# Mutating a minibinder against a dual specificity phosphatase

The target is the catalytic domain of a dual specificity phosphatase from Planctomycetota.

Target sequence: MNAKLRRLYARSVFYPTLCWNYTLARYLNRRNWWDAIDTNVIVGAYPFSRDVQAMYDAGVRAVVNTCEEYDGPQAEYQRLNIQQLHIPTTDFTHPRLEDVERAVEFVQQHAQAGKTVYIHCKAGRARSATVAICWLMKYRGVSADDAQKTLLAARPHINPRLTQRPVVKQFAMSLAKANSANENS

Starting minibinder, 65 residues: MREVDPNSPEARDFRLAYATAFRRAGGGRARLFVEKLSDNFYAVIVRVERRGRRRYYRARMYVSR

Computed backbone of the complex, before any changes:
Amino acid sequence: MNAKLRRLYARSVFYPTLCWNYTLARYLNRRNWWDAIDTNVIVGAYPFSRDVQAMYDAGVRAVVNTCEEYDGPQAEYQRLNIQQLHIPTTDFTHPRLEDVERAVEFVQQHAQAGKTVYIHCKAGRARSATVAICWLMKYRGVSADDAQKTLLAARPHINPRLTQRPVVKQFAMSLAKANSANENS
Amino acid sequence: MREVDPNSPEARDFRLAYATAFRRAGGGRARLFVEKLSDNFYAVIVRVERRGRRRYYRARMYVSR
């Protein structure tokens, strides 16, 4: 499927899938809207303006937004001094390697400072989870497979095949290359 | 699993689990239970009781220092 058709498909199903995810989480209580995967890291779904205060109260001070289709509730972020990194990614695809690398460092910068980071896409299952798995690999020193297991244990509806995504493989290879260079130095 | 004292420094490491559980339950009395699975990696249960009903939040998470 070419990129134009993929974008058209993603936009056509955006509201139906958002409505379904909202129903599952908010009315049927079958899924959490967000889940903590680390002391300072949350993976979650589309944050509405009314959700931002609850995020702030939980300690969120930084957001990684992986949605191409959504800019985030910027007025609420400005009011509460929440920093957003926006890496637009078409739904049903994955972020580019360079965007994942930027997002992973943004997450680490804030988490290291004791600030909670909210990493999201529409459903909190795939695009955002791609950033989260790479952060775990780099900053928790775990294999891609162990990071996948960690995410599924914390958030059961996460995409179970994140390790098969090209960008995750590329990130793992880039990380292994950097570690080998450091050992030889 | 063992219960974590909510006033202890250790409870701060799991504050996101508390916050998530409180949000789902709409408030209530919360108790935190943890089990160390490996270095810095924990299974976590938060039990929130509200109006005689119990709700459970379960996670596995790293604790960063």

The site runs from target W34 and D51, which face the binder's first helix, past the T39 loop to L136, R140 and T150, which face its third strand. All structures and binding outcomes here are computed rather than measured.

## R24Y/Y62R

Does R24Y/Y62R compromise predicted binding? Yes, and the starting design stays.

Binder R24 hydrogen-bonds to target N32, while binder Y62 rests against target L136, R140 and T150. The mutant cannot be placed reliably, so its contacts are unknown, though a new arginine beside target R140 could be repelled.

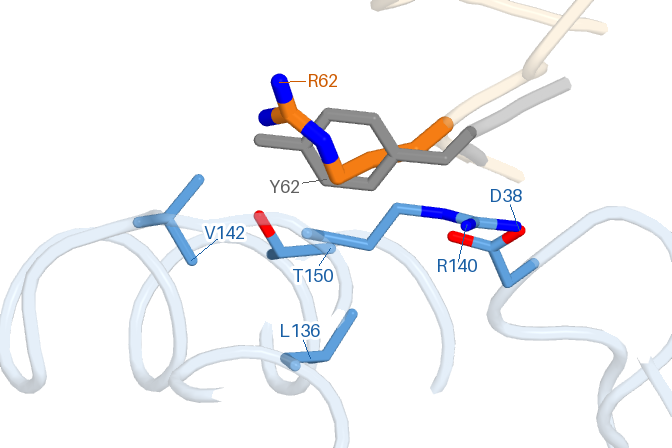
Y62R near target L136, R140 and T150, with the old side chain gray, the new one orange and target residues blue. Only one of the repeated predictions is pictured each time, with dashes for its possible hydrogen bonds; a bond that most other predictions lack is treated as absent in the text.

## L16A/R23Y

L16A/R23Y: keep or toss? Keep; predicted binding improves, making this the best design so far.

Binder L16 touches a patch including target A36, I42 and A58, of which alanine retains only I42. Binder R23 forms a salt bridge with target D51 but sits near the positive R26. Tyrosine hydrogen-bonds to both and lies against target W34 and A54. Relief of charge repulsion may help, although either mutation could be responsible.

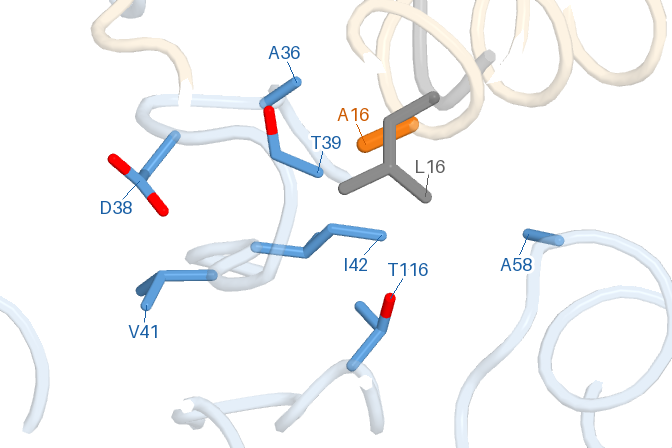
L16A beside target A36, T39, I42 and A58.

## Y23F/S64R

Is predicted binding preserved, improved or reduced following Y23F/S64R? Greatly reduced.

Phenylalanine keeps the binder's packing on target W34 and A54 but lacks the hydroxyl that bonds to R26 and D51. Binder S64 hydrogen-bonds to target D38, T39 and R140; arginine loses those bonds and brings its positive charge up to R140. Both changes plausibly hurt.

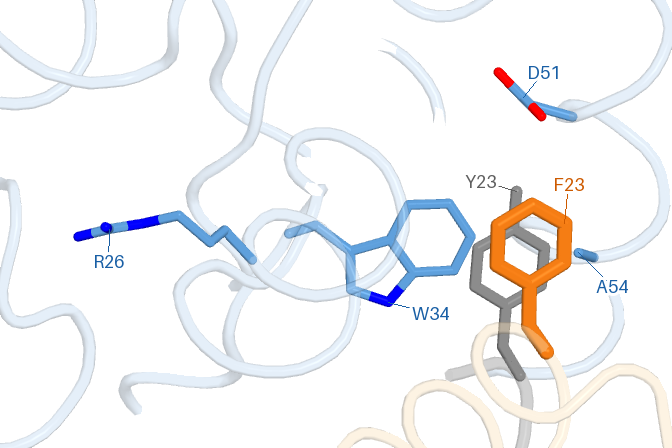
Y23F among target R26, W34, D51 and A54.

## A17I/Y62I

Is A17I/Y62I bad news for binding? Yes, predicted binding suffers badly.

Binder A17 only grazes target A36, whereas binder Y62 pairs its backbone with target I37 and T39 and packs against D38, L136, R140 and T150. No dependable pose emerges for the mutant. Both replacements of Y62 accompany setbacks, suggesting that this surface suits a broad ring.

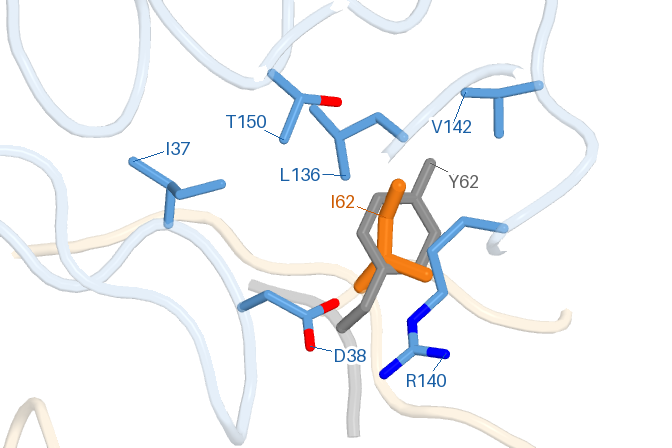
Y62I near target D38, L136, R140 and T150.

## R15M/A16I

Might R15M/A16I make this a weaker binder? Yes, it is predicted to be weaker.

Binder R15 hydrogen-bonds to target N40 and the G114 backbone, while methionine finds no lasting partner. Isoleucine reaches beyond target I42 to A36, T39 and T116. The added packing may not repay the lost bonds, or binder position 16 may simply suit a small residue.

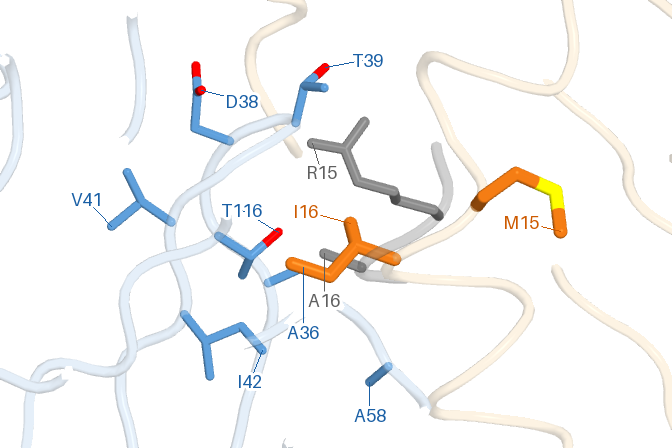
R15M/A16I near target A36, T39, I42 and T116.

## M61N/S64P

What is the expected affinity change for M61N/S64P? A large decrease.

Binder M61 lies against target I37 and D38, and asparagine is shorter and more polar. Proline has neither the hydroxyl nor the backbone NH of binder S64, so it probably cannot reproduce the bonds to target D38, T39 and R140. The mutant's pose is too uncertain to check this.

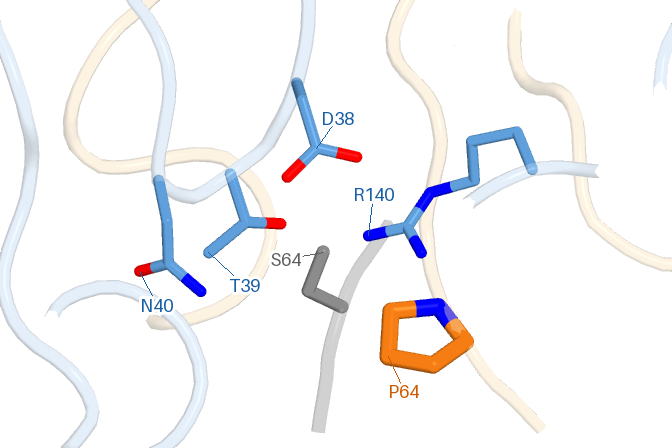
S64P laid onto the earlier design's pose, near target D38, T39 and R140.

## T20L/F41Y

Does T20L/F41Y compromise predicted binding? It doesn't; it strengthens it greatly, and the mutant becomes the best design so far.

Binder T20 both touches and hydrogen-bonds to target W34. Leucine gives up the bond but offers the indole ring a larger nonpolar surface, a plausible source of the gain. Binder residue 41 meets target T150 with either ring. Elsewhere, binder R24 gains a bond to target N29, and binder Y57 loses its bonds to target D35 and A36.

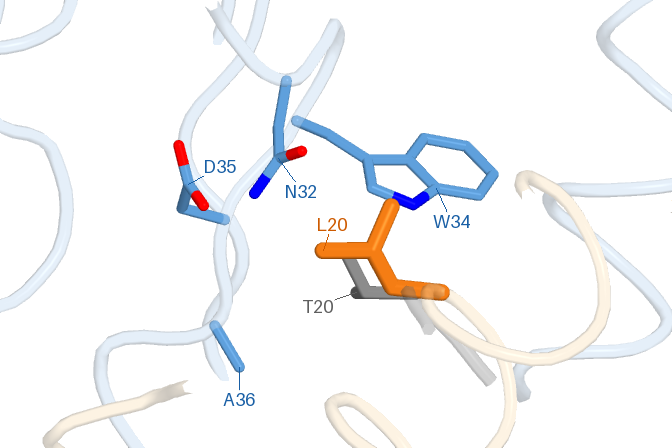
T20L beside target N32, W34, D35 and A36.

## R24Q/R60V

R24Q/R60V: keep or toss? Toss; predicted binding worsens.

Binder R24 hydrogen-bonds to target N29 and N32, while glutamine merely brushes that region. Valine, like binder R60, contacts target A153 and A154. Binder R15 also loses its bonds to target N40 and G114, and new contacts elsewhere, such as binder Y41 bonding to target T150, apparently fail to compensate.

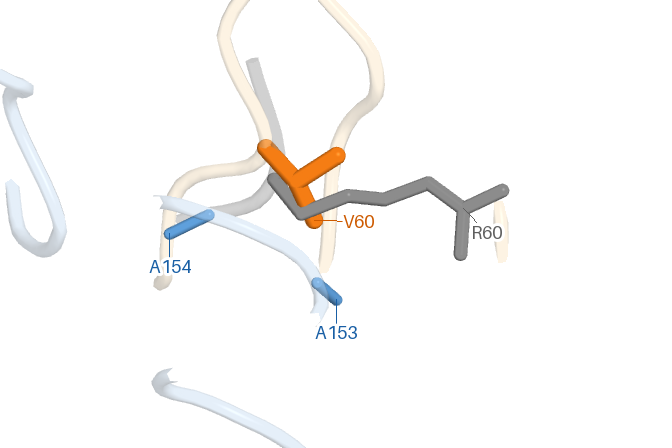
R60V beside target A153 and A154.

## L20S/Y57N

Is predicted binding preserved, improved or reduced following L20S/Y57N? Reduced.

Serine still touches target W34 and adds a bond to its backbone. Asparagine bonds to target N32, where binder Y57 has no stable contact. Extra hydrogen bonds thus guarantee nothing. Together with the earlier T20L mutant, this suggests that W34 favors nonpolar bulk at binder position 20.

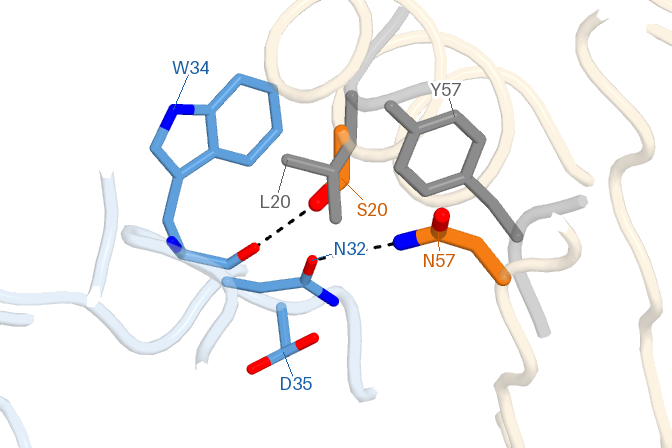
L20S/Y57N near target N32, W34 and D35.

## A19R/R24E

Is A19R/R24E bad news for binding? No, good news: predicted binding rises sharply, and this is now the best design so far.

Binder residue 19 rests on target A58 before and after. Glutamate trades the bonds from binder R24 to target N29 and N32 for a salt bridge with R26, plus packing and a hydrogen bond with W34. Complementing R26 is a likely benefit, and one that neither tyrosine nor glutamine could supply through charge. Binder R15 also switches from target N40 and G114 to A58 and the D57 backbone, near R61.

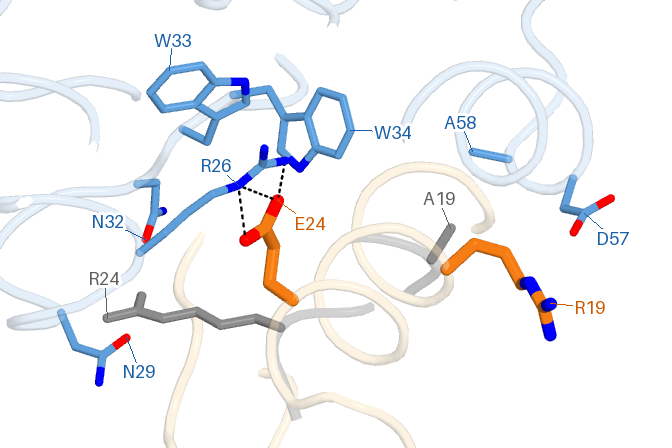
A19R/R24E near target R26, W34, D57 and A58.

## R60V/S64N

Might R60V/S64N make this a weaker binder? Yes, a far weaker one, by prediction.

Valine keeps target A153 but loses A154, and asparagine holds none of the bonds from binder S64 to target D38, T39 and R140. The pose shifts, and binder R15 leaves target D57 and A58. Serine may be an anchor for the whole arrangement.

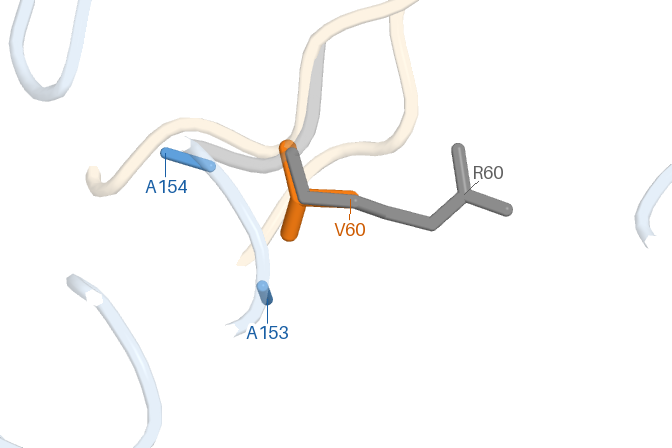
R60V near target A153 and A154, with the old binder laid onto the new pose.

## D13N/R60V

What is the expected affinity change for D13N/R60V? A steep decrease.

Binder D13 hydrogen-bonds through its backbone to target T39, which asparagine hardly reaches. Valine retains target A153 and A154 and adds T150, but binder R15 again leaves target D57 and A58. The lost bonds may contribute, though the two mutations cannot be separated.

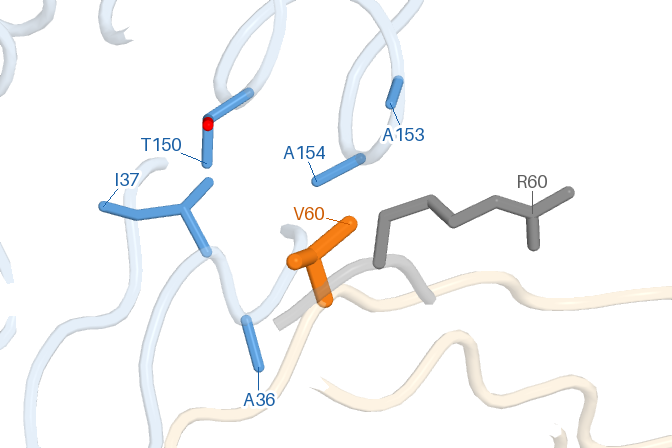
R60V near target T150, A153 and A154.

## N40R/R60V

Does N40R/R60V compromise predicted binding? Yes, severely.

Binder residue 40 has no consistent target contact in either form. Valine loses target A154, while binder R15 and Y23 lose packing on target A58 and D51, respectively. These modest changes do not explain so large a drop. Every mutant containing R60V fares worse, which casts suspicion on it, although it never appears alone.

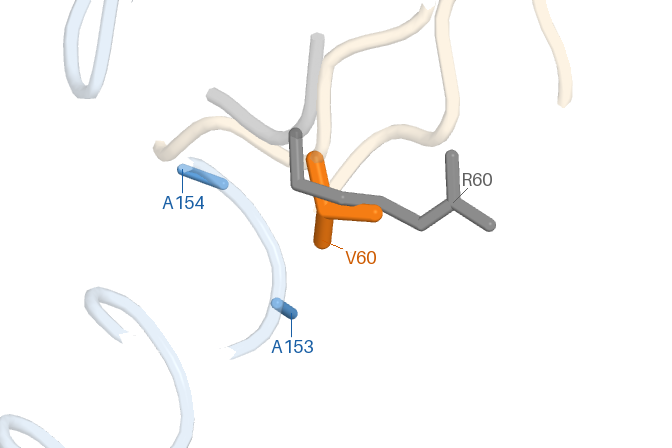
R60V next to target A153 and A154.

## R12Q/R19Q

R12Q/R19Q: keep or toss? Either. Predicted binding is about the same, and the best design so far stays unchanged.

Binder residue 12 only skims target T39 in both forms, and glutamine rests on target A58 as binder R19 does. Neither positive charge seems necessary, which points toward R24E as the main contributor in A19R/R24E.

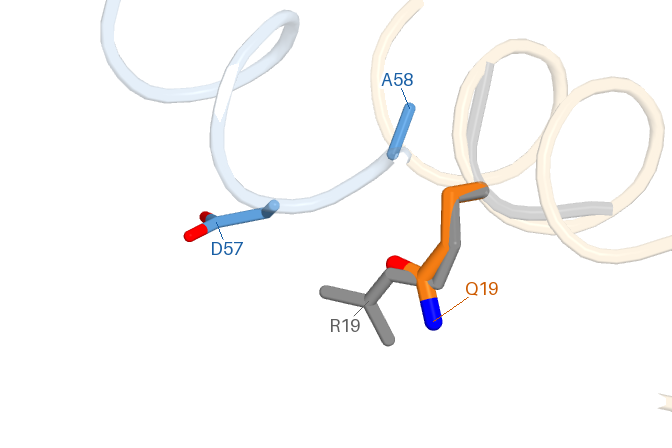
R19Q beside target D57 and A58.

## Y57F/S64N

Is predicted binding preserved, improved or reduced following Y57F/S64N? Sharply reduced.

Phenylalanine packs against target N32, which binder Y57 scarcely meets. Asparagine keeps a bond to target R140 but loses those to D38 and T39, and binder R15 leaves target D57 and A58. Small gains elsewhere do not rescue the mutant, again suggesting that serine fits binder position 64 particularly well.

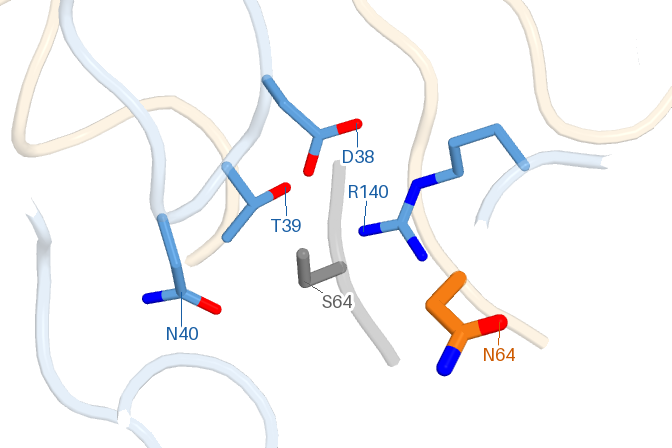
S64N among target D38, T39, N40 and R140.

## What this target wants from a binder

The best design overall carries L16A/A19R/T20L/R23Y/R24E/F41Y. It has a confidently modelled interface and is predicted to bind far better than the start.

Final sequence: MREVDPNSPEARDFRAAYRLAFYEAGGGRARLFVEKLSDNYYAVIVRVERRGRRRYYRARMYVSR

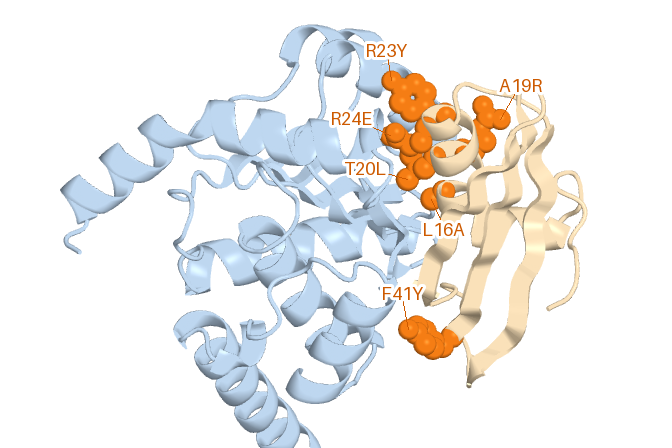
The final complex, with the target pale blue, the binder pale orange and side chains that differ from the start as orange spheres.

On the binder's helix, the predictions favor a nonpolar leucine at 20 against target W34, a tyrosine at 23 bonding to target D51, and an acidic residue at 24 facing target R26. Alanine suffices at binder 16, and 19 accepts arginine or glutamine. Binder D13 and R15 appear worth retaining for their hydrogen bonds.

At the binder's far end, the predictions favor Y62, with its backbone paired to the target and its ring against target L136 and R140, and a small hydroxyl-bearing serine at 64 bonding to target D38 and R140. The long side chains of binder R60 and M61, and a ring at 41 against target T150, complete this side.

The predictions argue against positive charges facing target R26 or R140, a small polar residue at binder 20, valine at 60, and replacing binder Y62 or S64. Because all mutations come in pairs, each single-position preference remains an inference.